# Fitting an antibody to the surface of YafQ

How does one binding surface accommodate charge, grease and bare backbone all at once? That was the problem posed by this site on YafQ, a bacterial mRNA interferase. Its helices mixed lysines and arginines with nonpolar side chains, a neighbouring strand offered backbone hydrogen bonds, and a small loop placed serines beside a leucine.

The target had this sequence: MTSRSKLTPEVSKQFKKDLKRSRKQGRDITSLRTLMEKLTSQENLDSKYRDHALGGNWKGYRDCHVKPDWLLIYCISSLTIRFERLGSHSELFG

The starting binder was an antibody Fv, with these heavy and light chains: VH: QVQLVQSGAEVKKPGSSVKVSCKASGGDFSTSLISWVRQAPGQGLEYLGYILVEFEITRYNQKFKGRVTITADKSTSTAYMELSSLRSEDTAVYYCARRNTLVDSTDHGEYWGQGTMVTVSS VL: DVVMTQSPLSLPVTLGQPASISCRSSQSYRDSDGNYYLYWFQQRPGQSPRRLIYKASNRDSGVPDRFSGSGSGTDFTLKISRVEAEDVGVYYCMQEGPYTNTFGQGTKLEIK

Backbone model:
Amino acid sequence: MTSRSKLTPEVSKQFKKDLKRSRKQGRDITSLRTLMEKLTSQENLDSKYRDHALGGNWKGYRDCHVKPDWLLIYCISSLTIRFERLGSHSELFG
Amino acid sequence: QVQLVQSGAEVKKPGSSVKVSCKASGGDFSTSLISWVRQAPGQGLEYLGYILVEFEITRYNQKFKGRVTITADKSTSTAYMELSSLRSEDTAVYYCARRNTLVDSTDHGEYWGQGTMVTVSS
Amino acid sequence: DVVMTQSPLSLPVTLGQPASISCRSSQSYRDSDGNYYLYWFQQRPGQSPRRLIYKASNRDSGVPDRFSGSGSGTDFTLKISRVEAEDVGVYYCMQEGPYTNTFGQGTKLEIK
């Protein structure tokens, strides 16, 4: 049997708040869902997502671009993926 | 608190499909991870898969070779598990279970439905 | 796939005495905080399963403190310090795995 390993998703309270804000801003939630599914399934990501490791105070976290200025911050352990933050560059880092 | 109420017992013929519902009340359905587990008579527990409700992200036990489909309807706070191409060995009680996906919540609870007996017989 | 092995499979216990159930996995997994993805469930006769312990050693809300979980690596234990009549049932360990979650075979606890 050939099955792909999948991660169990978790979210933070701040991610839930960030998501609510993104909905109010009219962001494309379908695009977010697509990216989260790819990450949960551990698929190779298209370069357009600009997936990369973060440093400094964010060591251990990754940044992935749902859109050019709509970022998804997450971290992966052996069996789980935690979605930590969601927002524009200024909202998350400003 | 969270309660899960499942649909009633079903008797099915081999080769058919069954769709079991799991209606949630209490808590926030959108932040739920709904799992499905079955138990054949006199046997142990066997995991089928889950759905992360907010984004409809699913994971399935590949033992079932794509026979299992898990869905959710946010407007009715109901999750569903459909098992196709039924065999006699699929005779079991099917349970849904819910946990909160918010890792920093004080709600660490896991809540189970009452179970749905599915009998597959010719 | 992860294989979960419980022992004993049948556990007759005198009321008021301790009980211990062992669970061994073929592989272990930890989250980013080092916690094991290991869980214990109780199923009383005729009832749905109920989770007792999450992440190897944390009691769920409402679970009596006579229940405790411990272990590391691939070896885990559920202990009941003083068995009560209401503890009759089948106990399962479960571990999350990369392909699916896997339950042990179950341990039937009975009062002798």

Every structure and outcome here was predicted by computation, and none was measured. Numbering runs sequentially along each chain, with antibody residues marked heavy or light. Each candidate carried one swap and was compared with the baseline, the best design up to that point.

## The helix beside heavy CDR-H2

The first candidate was heavy I57→Y. The isoleucine had rested against M36, E37 and T40 on a target helix. With tyrosine there, the antibody was far less likely to bind, by the model, and the starting design remained the baseline.

The ring still met target E37 and T40 and reached P9, but it lost M36. Next door, heavy T58 lost its backbone hydrogen bond to target K6. The position probably suited a compact nonpolar side chain, and fitting in a long ring may have displaced the loop.

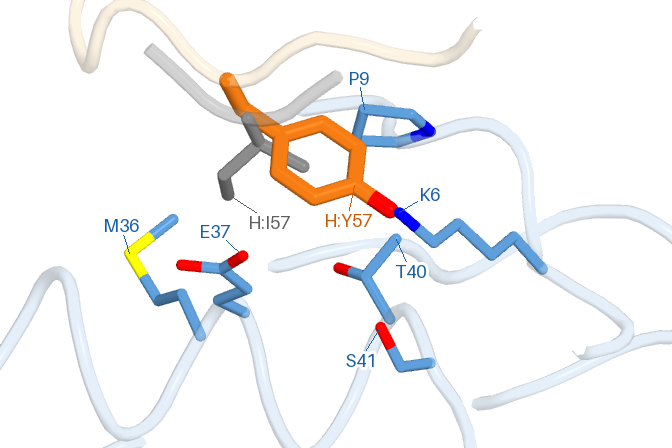
Heavy I57→Y, with the old side chain in gray, the new one in orange, and target residues including P9, M36, E37 and T40 in blue. Only one of the repeated predictions is pictured each time, with dashes for its possible hydrogen bonds; the description keeps to bonds found in a majority of the models.

## The serine loop and a helical lysine

In the light chain's CDR-L1, light S32→D replaced a serine that had only grazed target S77 and R82. The model rated this candidate more likely to bind, and it became the baseline.

The aspartate settled against target S77 and hydrogen-bonded to it through both backbone and side chain, while light Y37 gave up its own bond to that serine. A carboxylate is a good acceptor for a hydroxyl, so the exchange plausibly gave a firmer hold on the loop.

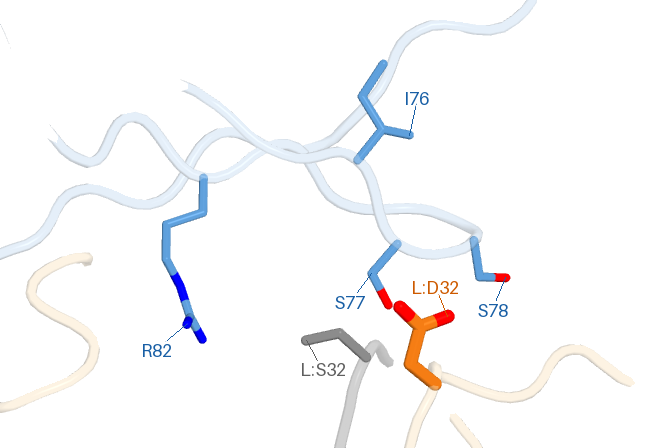
Light S32→D beside target I76, S77, S78 and R82.

Next came heavy T31→D in CDR-H1, where the threonine had leaned on target K16. Binding was more likely in the prediction, so this aspartate was carried forward too.

It kept the packing against target K16 and added a salt bridge. Heavy D28 already paired with that lysine, and another negative charge nearby probably complemented it better than a neutral hydroxyl had.

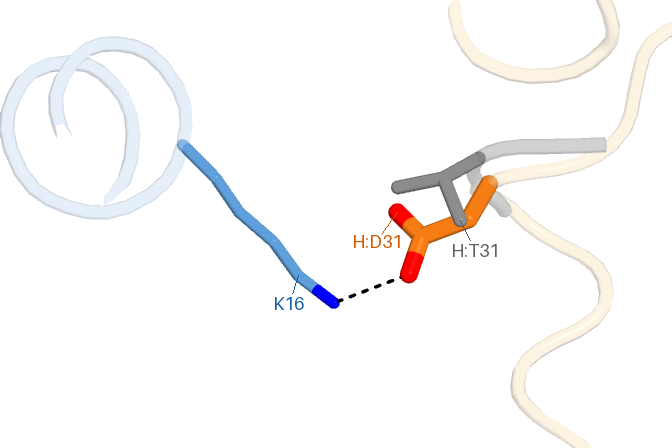
Heavy T31→D next to target K16.

## The light chain around target L79

Light Y37→L changed a tyrosine that had lain against target L79 and T80. This candidate came out less likely to bind, by the model, and was set aside.

Leucine kept the contact with target L79 but not with T80, and across the interface heavy F55 lost its packing on target R33. The broad ring apparently covered this turn of the target more fully than a shorter aliphatic side chain could.

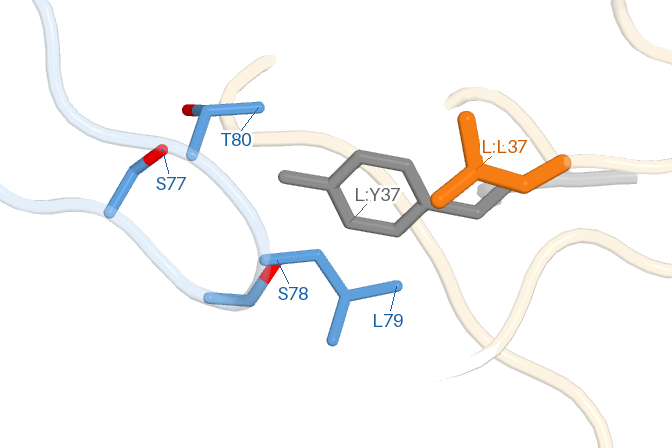
Light Y37→L with target S77, S78, L79 and T80.

A nearby tyrosine, also resting on target L79, was exchanged in light Y29→V. The predicted chance of binding stayed about the same, and the baseline was retained.

Valine scarcely reached target L79, but light D31 picked up hydrogen bonds to target S77 and S78. Meanwhile, heavy Y50 and T58 lost hydrogen bonds to target L7 and K6, and heavy F55 lost touch with target L32. Gains and losses may have cancelled, leaving this ring dispensable.

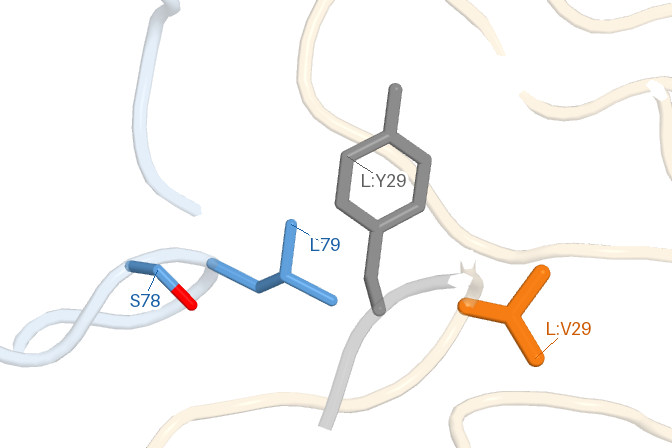
Light Y29→V near target S78 and L79.

## Heavy CDR-H3 where strand meets helix

Heavy D104→W altered an aspartate that had sat against target S12 and K13 and hydrogen-bonded to the backbone of K13. The model judged the result far less likely to bind, and the swap was dropped.

Tryptophan touched the same residues without making the hydrogen bond, and heavy D31 and F55 both lost some packing. The likely lesson was that this spot called for a small acceptor, precisely placed, which a bulky indole could not supply.

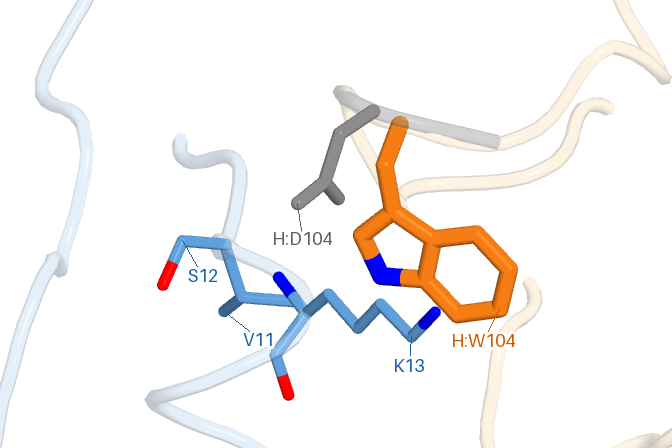
Heavy D104→W against target V11, S12 and K13.

What about heavy D104→E? It replaced the same aspartate, with its hold on target S12 and K13, by an acid one carbon longer. This candidate was less likely to bind, by the model, so aspartate stayed.

Glutamate preserved both the packing and the bond to the target backbone, but its charge came close to target E84. Repulsion there may explain the loss. Together, the two swaps suggested that length mattered here as well as the ability to accept a hydrogen bond.

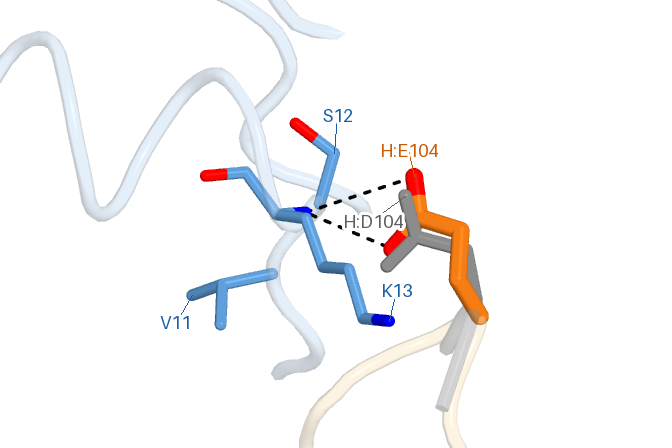
Heavy D104→E alongside target V11, S12 and K13.

## The helical face and the adjoining strand

Back in CDR-H2, heavy E54→W replaced a glutamate that had lain along target L19 and formed a salt bridge with target R23. Predicted binding became far less likely, and the baseline stood.

Tryptophan touched target L19 and M36, but the salt bridge was gone. Its neighbour, heavy F55, also lost contact with target F15 and L32, along with its backbone hydrogen bond to target R33. The swap seemed to cost twice, by removing a charge pair and by crowding the adjacent ring.

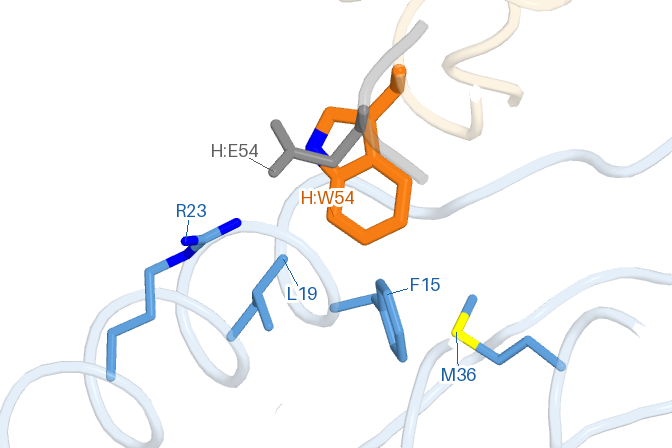
Heavy E54→W among target F15, L19, R23 and M36.

In CDR-H3, heavy L102→P changed a leucine that had packed against V11 on the target strand. By the model, this antibody was far less likely to bind, and it went no further.

Proline touched target E10 and made a backbone hydrogen bond with V11, but the pose shifted. Heavy D28 lost its salt bridge to target K16, heavy D31 its packing there, and heavy Y50 its bond to target L7, while new contacts formed around target R33. Proline restricts the backbone, so it probably reshaped a stretch that set the antibody's position on the strand.

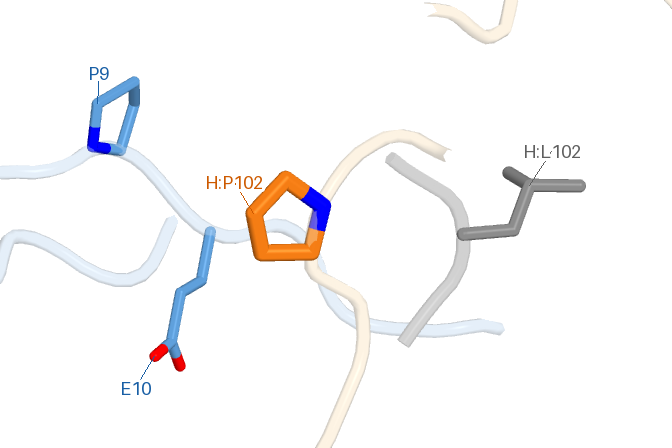
Heavy L102→P near target P9 and E10, with the old binder superimposed on the new pose.

Then came heavy F55→V. The phenylalanine had nestled among target F15, L19, L32, R33 and M36, with its backbone hydrogen-bonded to R33. The computed likelihood of binding fell a long way, and phenylalanine was kept.

Valine held on to the backbone bond but packed only against target M36. Polar contacts appeared elsewhere, including a salt bridge from heavy E56 to target R33, while other contacts were lost. Valine was presumably too short to fill the largely nonpolar hollow between the helices.

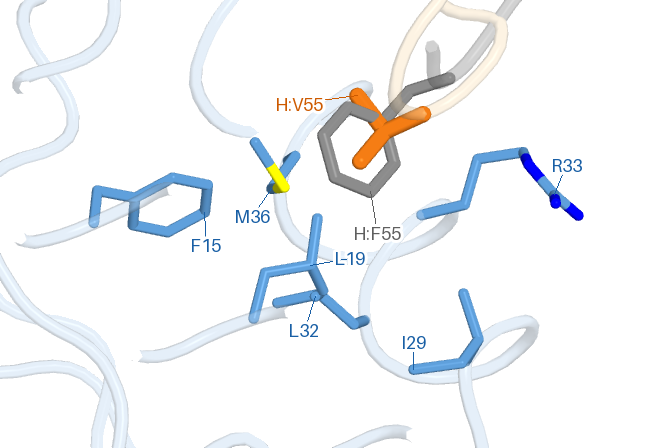
Heavy F55→V amid target F15, L19, I29, L32, R33 and M36.

## The rim of the serine loop

Light D31→I replaced an aspartate that had merely brushed target S77 and S78. The model found the candidate about as likely to bind as the baseline, which stayed in place.

Isoleucine made equally little contact with those serines. Nearby, light Y37 traded its packing on target T80 for hydrogen bonds to T80 and the backbone of L79. A side chain so loosely engaged probably had little to gain or lose from a change in chemistry.

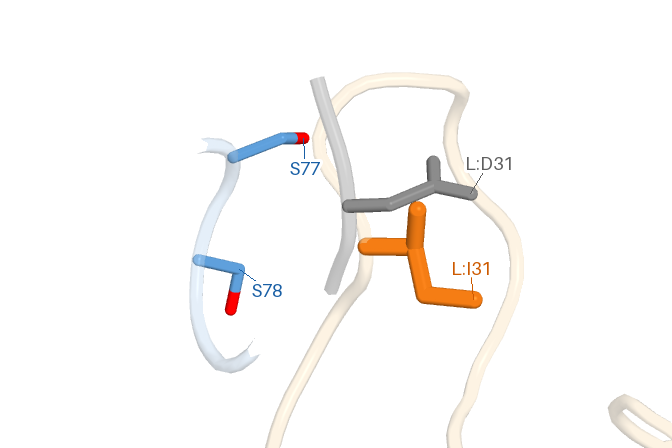
Light D31→I beside target S77 and S78.

## Heavy CDR-H2 between helix and strand

Heavy I57→K returned to the isoleucine that lay on target M36, E37 and T40. Lysine left the antibody far less likely to bind, by the model, and was not adopted.

The complex could not be placed with confidence, so there were no reliable new contacts to explain the result. One might have expected lysine to pair with target E37. Taken with the tyrosine result, however, the outcome pointed toward a need for compact, nonpolar packing.

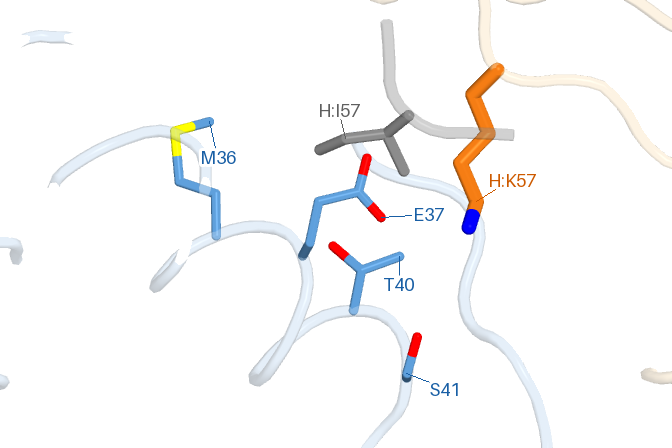
Heavy I57→K with target M36, E37, T40 and S41.

In the same loop, heavy L52→F exchanged a leucine that had rested on target P9. This candidate was far more likely to bind, according to the model, and became the baseline.

Phenylalanine kept target P9 and extended to V11, while heavy Y50 gained packing against target T8. Aromatic rings often sit well against proline, and the larger side chain probably covered a nonpolar patch that leucine had only partly occupied.

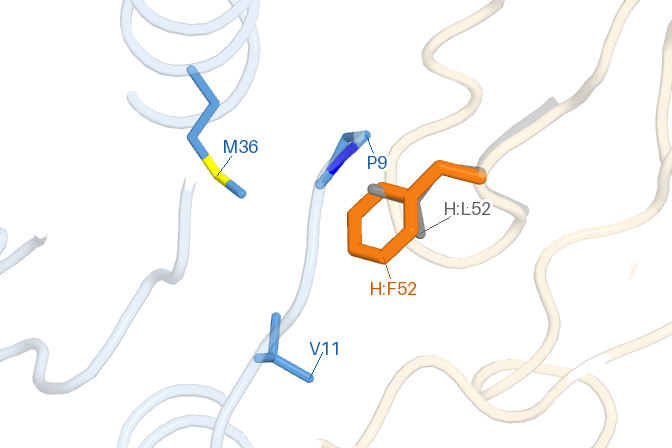
Heavy L52→F with target P9, V11 and M36.

## Heavy CDR-H3 along the strand

Heavy L102→F was made on that new baseline, in which the leucine touched target V11, K13 and K16. The modelled likelihood of binding hardly moved, and leucine was retained.

The ring kept those contacts and added target S12, while heavy I57 lost target E37 and gained P9. This position appeared to tolerate extra bulk without rewarding it, which fitted the idea that proline's problem had been the backbone.

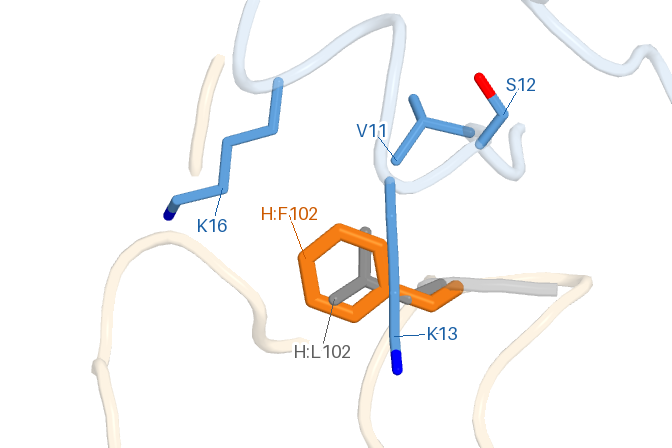
Heavy L102→F along target V11, S12, K13 and K16.

One residue earlier, heavy T101→V changed a threonine whose backbone had hydrogen-bonded to the backbone of target V11. Binding was about equally likely, by the model, and the baseline did not change.

Valine made the same bond, although heavy I57 again lost its contact with target E37. The two side chains have similar branched shapes, and since the contact ran through the main chain, the hydroxyl probably contributed little.

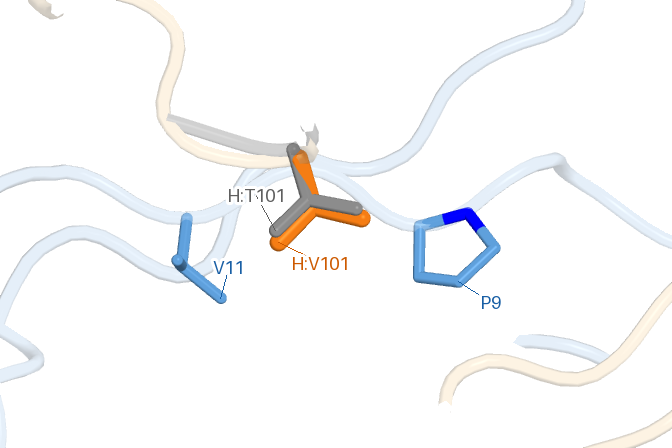
Heavy T101→V near target P9 and V11.

## The whole interface

The best design of the series carried light S32→D + heavy T31→D + heavy L52→F. It was far more likely to bind than the start, by the model, and its interface was predicted with confidence.

Its chains read: VH: QVQLVQSGAEVKKPGSSVKVSCKASGGDFSDSLISWVRQAPGQGLEYLGYIFVEFEITRYNQKFKGRVTITADKSTSTAYMELSSLRSEDTAVYYCARRNTLVDSTDHGEYWGQGTMVTVSS VL: DVVMTQSPLSLPVTLGQPASISCRSSQSYRDDDGNYYLYWFQQRPGQSPRRLIYKASNRDSGVPDRFSGSGSGTDFTLKISRVEAEDVGVYYCMQEGPYTNTFGQGTKLEIK

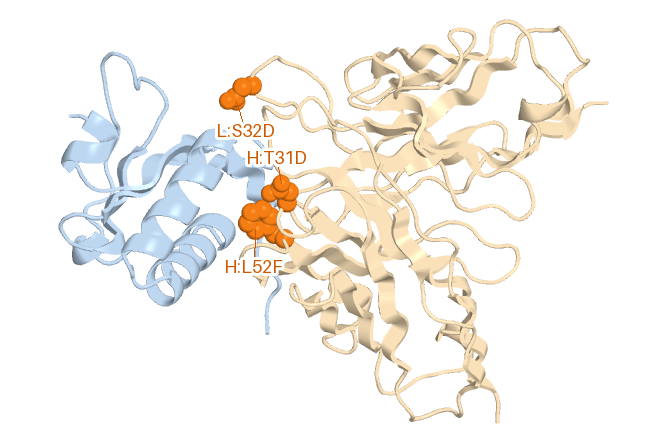
The whole final complex, with the target in pale blue, the binder in pale orange, and the side chains that differ from the start as orange spheres.

So what did YafQ want from a binder? The predictions favored a nonpolar core in heavy CDR-H2, with an aromatic ring at heavy 55 between the helices, another at heavy 52 over target P9 and V11, and a compact isoleucine at heavy 57. Around that core they favored acids facing the target's basic residues, with heavy E54 at R23 and heavy D31 joining heavy D28 at K16.

Along the strand, the preferred designs paired the heavy CDR-H3 backbone with target V11 and kept a short aspartate at heavy 104 for the backbone of target K13. At the serine loop, they used an aspartate at light 32 for target S77 and a tyrosine at light 37 over target L79 and T80. Light 29, light 31 and heavy 101 tolerated the swaps tried, and heavy 102 accepted leucine or phenylalanine.

The predictions argued against shrinking the rings at heavy 55 or light 37, putting tyrosine or lysine at heavy 57, trading the acids at heavy 54 or 104 for bulk, lengthening the acid at heavy 104, or placing proline at heavy 102.